The starting design is a 123-residue nanobody that sets all three of its CDR loops against a mostly helical patch of CutA1, a divalent ion tolerance protein from Desulfovibrionaceae. Every structure and outcome here is a computed prediction, untested at the bench.

Target: MSVTLVYITAGDAQEAREIGAELVMRHLAACVNIFDKMESMYWWEGEIKTASEVVLIAKTSPELVGKLTEAVKNLHSYDCPCVVALESKEGNEEFFKWVHSHTS

Starting binder: EVQLLESGGGEVQPGGSLRLSCAASGFPLQFFAISWYRQAPGKQREWVSTIDGEGDTDYAESVKGRFTISRDNAKNTLYLQMSSLRAEDTAVYYCARYVRSREGKTKRKYLVWGQGTLVTVKP

This is the structural model for those sequences.
Amino acid sequence: MSVTLVYITAGDAQEAREIGAELVMRHLAACVNIFDKMESMYWWEGEIKTASEVVLIAKTSPELVGKLTEAVKNLHSYDCPCVVALESKEGNEEFFKWVHSHTS
Amino acid sequence: EVQLLESGGGEVQPGGSLRLSCAASGFPLQFFAISWYRQAPGKQREWVSTIDGEGDTDYAESVKGRFTISRDNAKNTLYLQMSSLRAEDTAVYYCARYVRSREGKTKRKYLVWGQGTLVTVKP
């Protein structure tokens, strides 16, 4: 039994809160962490650009990563949002059980 | 499903006050930006006020200082306190939330509305 962390970026704090709320409401994530005040640096139309963005980390069951990803793509203002899954190997088993109980 | 139900409209004299309510269901109100709009007879709907998930408020210039948007998270209800009402405030008032979706490969952003509540300020 493992938990998957899903790294997501959003354009602003309100978008992050709405996406996070939707994921939890739909039981696609047991919880989300929201980290305001992040600076992104990236290529855009031949230039390196920066932006203030927000990071979400969702905790979910590995089998839900596909559904979670599709939900984020549907909810997100970006055409190609950052949604990246990170598999866990080991951790607190009671927390892992809690995540699975809220994503079943 | 996102549902919004307005109430509290009625007839009022110029200078009077009313409080409108918007009961939300299908989502926890406190995390989403929610707006009031209004539509006077023969006119397009116009934005009135918004409260966002952090509680920050914004108002159309025509209502600043007279209207106050607020919410009660425990009741999942949005309010619009209207004071110093004028004849031009006569309208059907709606609460609304933006929703995003995809149809095939096309993204859409649209407002989900309630049925509205009529406010009539007597001439």
């Amino acid at each position: 039994m493992s938990v998957t962390l899903v790294y997501i970026t959003a354009g602003d704090a309100q978008e992050a809160r709405e996406i996070g709320a939707e994921l939890v409401m739909r039981h696609l994530a047991a919880c989300v962490n929201i980290f305001d005040k992040m600076e992104s640096m990236y290529w855009w139309e031949g230039e390196i650009k920066t932006a203030s963005e927000v990071v979400l980390i969702a905790k979910t069951s590995p089998e839900l990563v596909g559904k979670l990803t599709e939900a984020v793509k549907n909810l997100h203002s970006y055409d190609c949002p950052c949604v990246v899954a990170l598999e866990s190997k080991e951790g607190n088993e009671e927390f892992f059980k809690w995540v699975h109980s809220h994503t079943s | 499903e996102v549902q919004l139900l307005e109430s509290g409209g009625g007839e009022v004299q110029p200078g009077g006050s009313l409080r409108l309510s918007c009961a939300a269901s299908g989502f926890p109100l406190q995390f989403f930006a929610i707006s009031w709009y209004r539509q006077a007879p023969g006119k397009q709907r116009e934005w009135v006020s918004t409260i966002d998930g952090e509680g920050d408020t914004d108002y159309a210039e025509s209502v600043k200082g007279r209207f106050t948007i607020s919410r009660d998270n425990a009741k999942n209800t949005l309010y619009l306190q209207m004071s110093s009402l004028r004849a031009e405030d006569t309208a059907v008032y709606y609460c609304a939330r933006y929703v995003r979706s995809r149809e095939g490969k096309t993204k859409r952003k649209y407002l989900v509305w309630g049925q509205g509540t009529l406010v009539t300020v007597k001439p």

Numbering runs sequentially along each chain, without an antibody scheme. In CDR1, binder F27, P28, F31 and F32 cover the target helix around A21 and M25. In CDR2, the backbone of G53 hydrogen-bonds to target Q14. CDR3 brings positive charge: R97 and R102 form salt bridges with target E22 and E70, respectively, R100 rests against target L75 and S77, and K107 hydrogen-bonds to the target backbone at K73, H76 and Y78.

The prediction for G53N with K107V places the variant far below the starting design, with no reliable pose. Valine cannot make lysine's hydrogen bonds, and asparagine may crowd target Q14, but either mutation could be responsible.

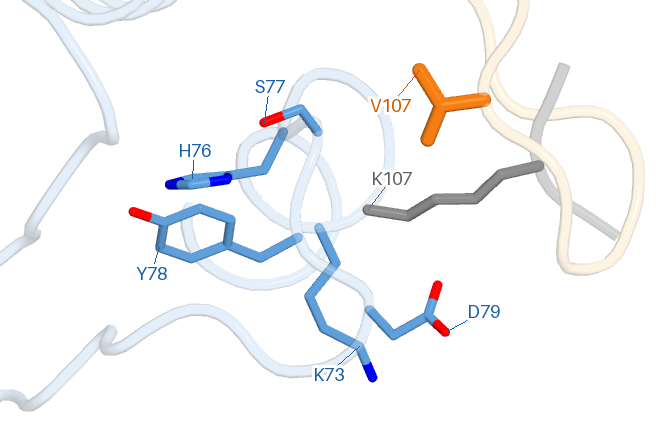
K107V near target K73 and H76 to D79, with the old side chain gray, the new one orange and target residues blue. Dashes in these pictures mark polar contacts in a single prediction; the text follows the consensus of the predictions, so the two can differ.

The outcome of G53T with R100Q is a large loss in predicted binding. The binder's placement becomes uncertain. Branched threonine may fit poorly beside target Q14, or glutamine may fail to replace arginine against target L75 and S77.

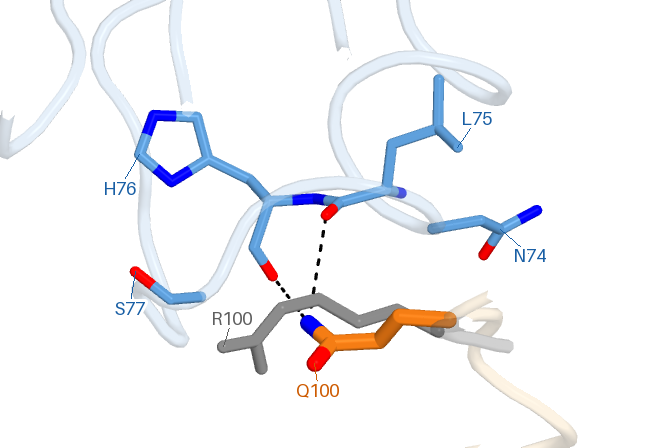
R100Q beside target N74, L75, H76 and S77.

Swap in D52N, G53S and E54A, and the binder is predicted to end up stronger. S53 keeps the backbone bond to target Q14 and adds side-chain hydrogen bonds to Q14 and R17. A54 gives up packing against R17 but removes a negative charge near target D36, while position 52 still only grazes Q14. New bonds and reduced repulsion may both help. All three mutations carry forward into the best design so far.

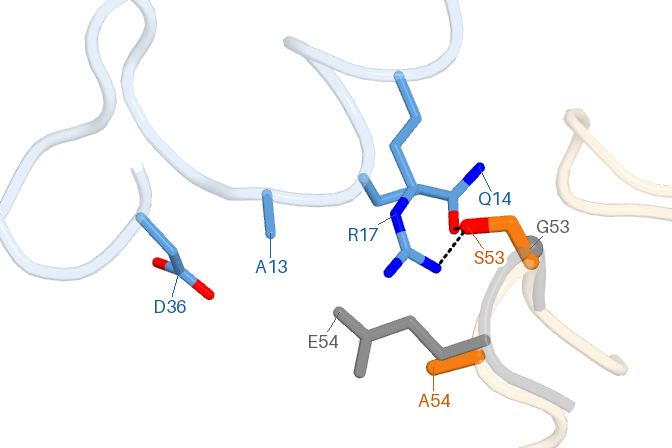
G53S and E54A with target A13, Q14, R17 and D36.

With A33I and K107L added, binding is expected to be tighter again, and both are kept. I33 still touches target Q14 but loses a backbone bond to E18. L107 trades lysine's hydrogen bonds for contact with target S77.

The neighbors shift too. Binder R100 gains a salt bridge to target E15 and a bond to the L75 backbone. Binder R102 now bonds to the target backbone at K73, H76 and Y78, lysine's former partners, and pairs with target D79. This rearrangement may explain the gain.

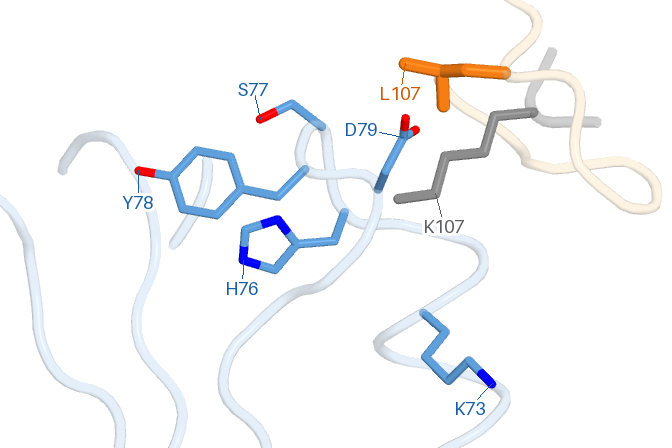
K107L with target K73 and H76 to D79.

Once A54D and S101I are introduced, modelled binding is about the same, so neither is kept. D54 turns a glancing contact with target R17 into a salt bridge, while I101, like serine, only brushes target N74. An extra charge pair need not bring a net benefit.

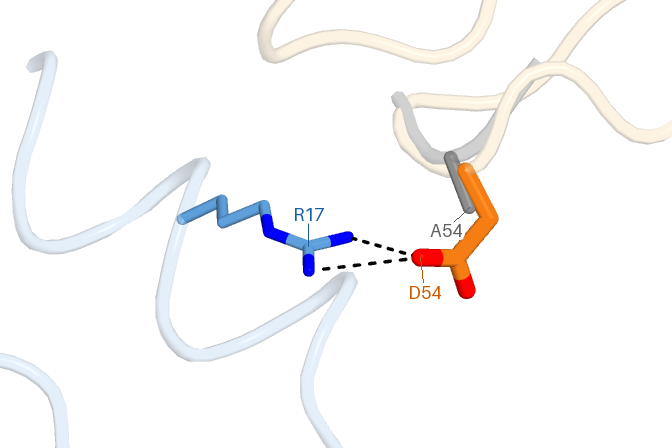
A54D next to target R17.

P28H with R100G is computed to fall far below the best design so far, and no clear pose emerges. Glycine removes the side chain that linked target E15 to the L75 backbone, and histidine replaces a proline that rested on target M25. Both are plausible costs.

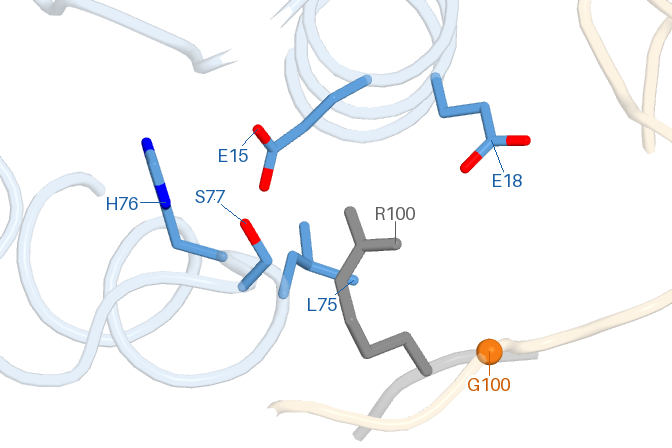
R100G laid onto the earlier design's pose, with target E15, E18 and L75 to S77.

For N52D with R102S, the predicted result is a large loss. Position 52 stays at the fringe of target Q14. S102 hydrogen-bonds to target N74 but loses arginine's bonds to the K73, H76 and Y78 backbone and its salt bridge to D79, probably because it is too short. Binder R100 also loses some packing.

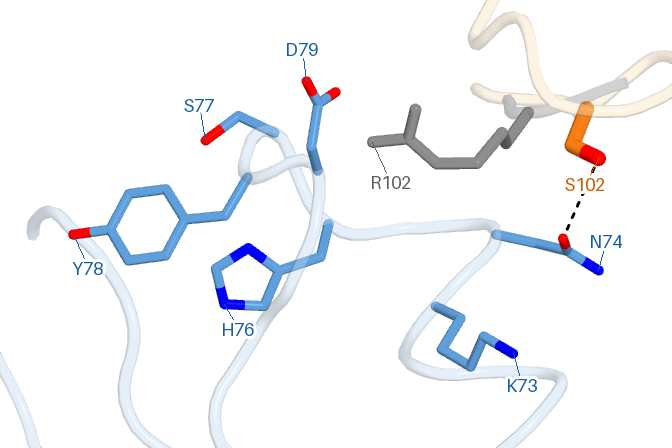
R102S among target K73, N74 and H76 to D79.

Put in F32Y, S53G and R100Y, and the modelled binder comes out far weaker. Y32 gains a hydrogen bond to target E22 but loses contact with M25. G53 lacks the hydroxyl that bonded to target Q14 and R17. Y100 merely skims target E18, with arginine's links to E15 and L75 gone. All three loops give something up, so the blame cannot be pinned on one.

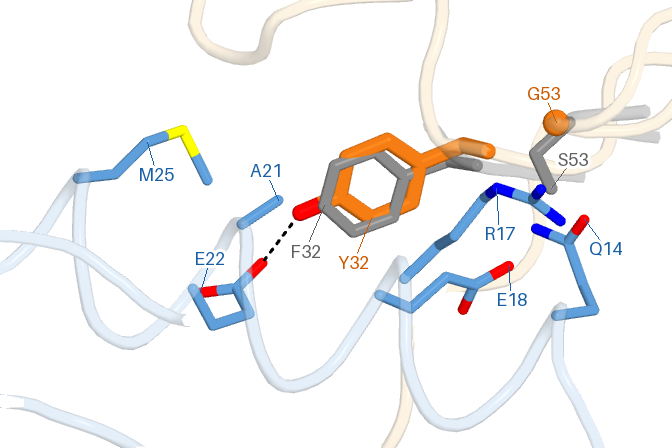
F32Y and S53G with target Q14, R17, E18, A21, E22 and M25.

The variant carrying F32G and L107F is expected to bind far more loosely, and it cannot be placed with confidence. Glycine deletes the ring that lay across target E18, A21, E22 and M25. Phenylalanine at 107 may also be too bulky beside target S77.

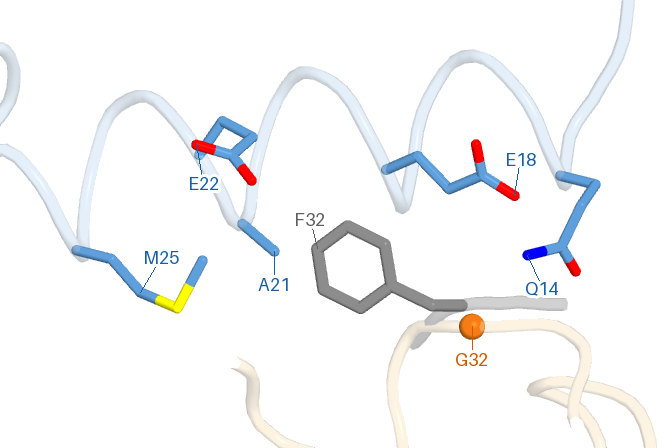
F32G facing target Q14, E18, A21, E22 and M25.

Once F31H and R100S go in, predicted binding becomes much weaker, with no trustworthy pose. Histidine offers target A21 a more polar ring, and serine has neither the charge nor the reach to pair with target E15. Either could matter.

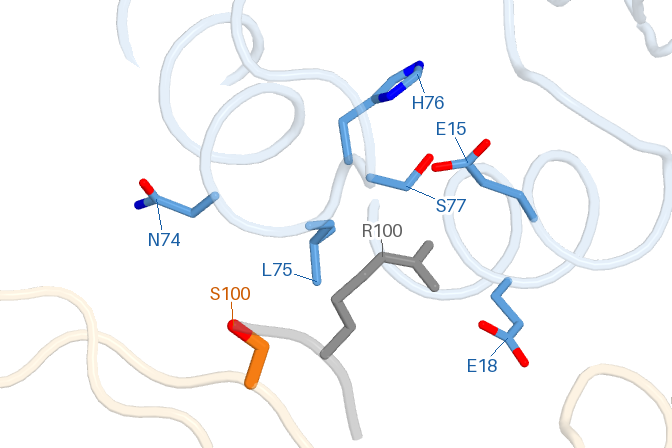
R100S overlaid on the earlier design's pose, with target E15, E18 and N74 to S77.

The calculation puts F32Y, I33V and E103V together far below the best design so far. The mutations look mild: a hydroxyl added against the target helix, a methyl removed beside target Q14, and a change at a position with no steady target contact. With no dependable pose, the contacts don't explain the size of the drop.

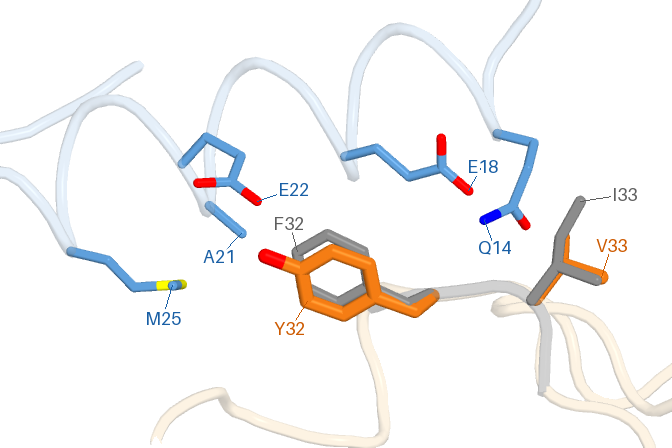
F32Y and I33V laid onto the earlier design's pose, with target Q14, E18, A21, E22 and M25.

S53W with R102Y brings a large loss in computed binding and leaves the pose unresolved. Tryptophan is probably too large for serine's place by target Q14 and R17, and tyrosine cannot reproduce arginine's spread of hydrogen bonds to the target backbone.

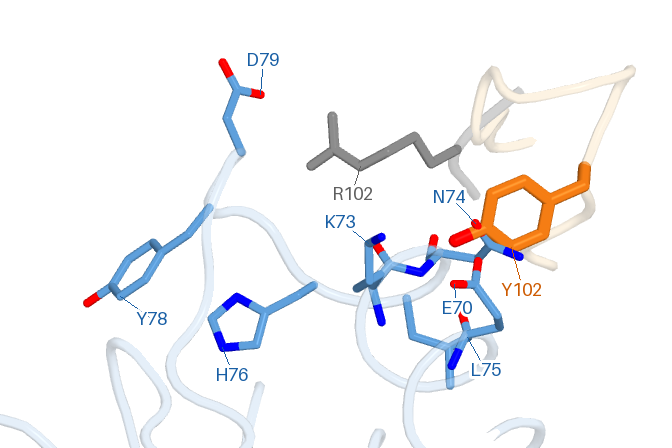
R102Y overlaid on the earlier design's pose, with target E70, K73 to H76, Y78 and D79.

Swap in F27N and R102Q, and the binder is predicted to be far weaker, with no settled position on the target. Asparagine removes a hydrophobic partner for target M25, while glutamine, neutral and shorter than arginine, may serve the target loop from H76 to D79 poorly.

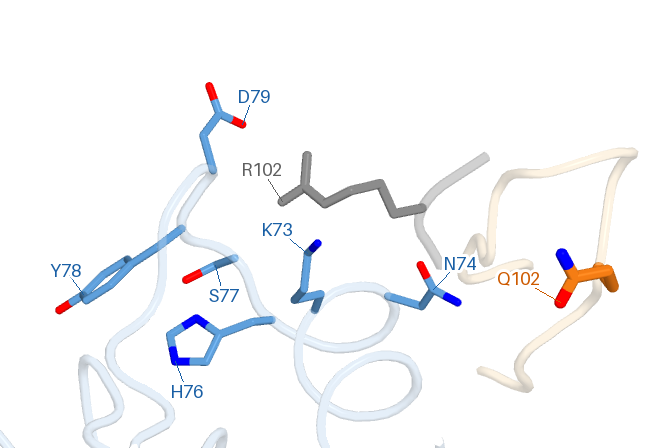
R102Q near target K73, N74 and H76 to D79.

With N52D and R102H, binding is expected to be looser than in the best design so far. D52 still hardly meets target Q14. H102 bonds to the target backbone at K73, N74 and H76 but loses the links to Y78 and D79. The drop is smaller than for N52D with R102S, which differs only at 102, suggesting that histidine does part of arginine's job.

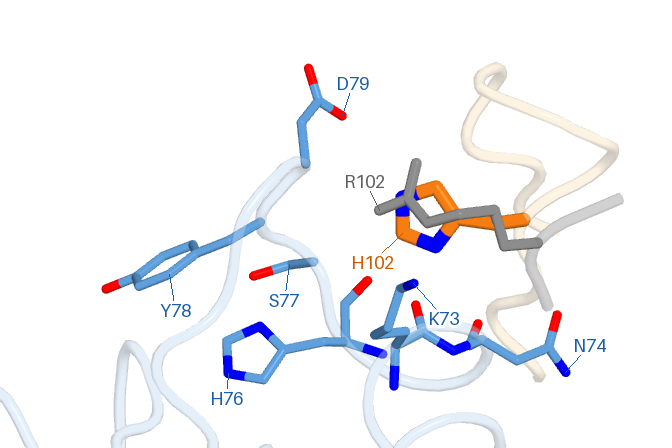
R102H with target K73, N74 and H76 to D79.

Once F32L and R102D are introduced, the binder is modelled as far weaker, without a convincing pose. Leucine offers the target helix less surface than phenylalanine. Aspartate would face backbone carbonyls and target D79 with a negative charge, a likely mismatch.

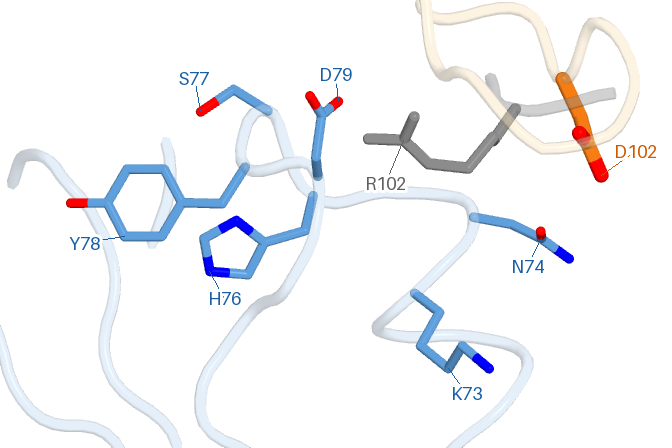
R102D beside target K73, N74 and H76 to D79.

The prediction for I34M with S101W places it above the best design so far, and both mutations are kept. Where serine scarcely reached target N74, tryptophan lies against N74 and L75. Binder R100 adds a salt bridge to target E18, while binder R102 loses its bond to target K73 and trades its D79 salt bridge for packing. The new ring is an appealing explanation, but M34, despite having no steady target contact, could help by shaping the binder.

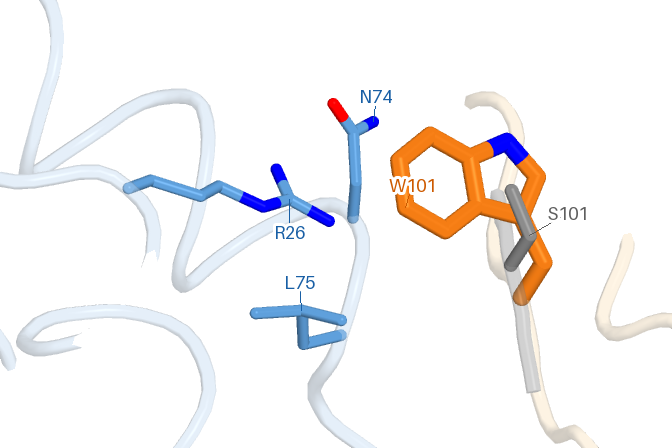
S101W with target R26, N74 and L75.

That variant is the overall best, combining A33I, I34M, D52N, G53S, E54A, S101W and K107L. It is predicted to bind far better than the start, though its modelled interface is only moderately confident.

Final binder: EVQLLESGGGEVQPGGSLRLSCAASGFPLQFFIMSWYRQAPGKQREWVSTINSAGDTDYAESVKGRFTISRDNAKNTLYLQMSSLRAEDTAVYYCARYVRWREGKTLRKYLVWGQGTLVTVKP

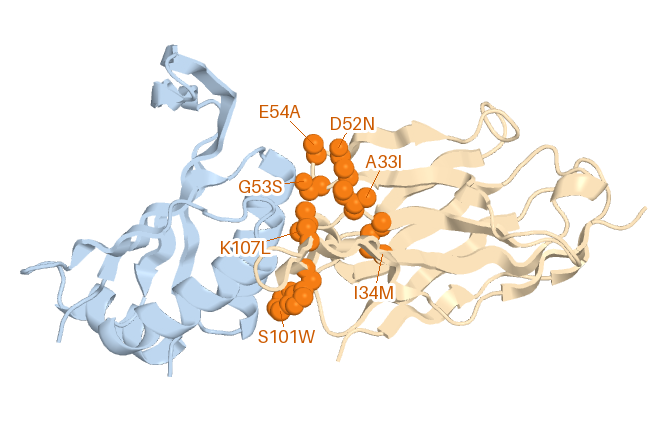
The final complex, with the target pale blue, the binder pale orange and side chains that differ from the start as orange spheres.

Against this target, the predictions favor phenylalanines at binder positions 27, 31 and 32 to cover the helix around target A21 and M25. They favor a small hydrogen-bonding serine at 53 for target Q14 and R17, and arginines at 97 and 100 for the acidic stretch of target E15, E18 and E22. At 102 they favor arginine's long reach and ability to donate hydrogen bonds to the target loop's backbone. Hydrophobic residues at 33, 101 and 107 accompany gains, sitting against target Q14, L75 and S77, respectively.

Because mutations came in groups, most single-position lessons remain inferences. Still, the predictions argue against anything larger than serine at binder position 53, and every variant that replaces one of those phenylalanines, R100 or R102 is predicted to bind less well.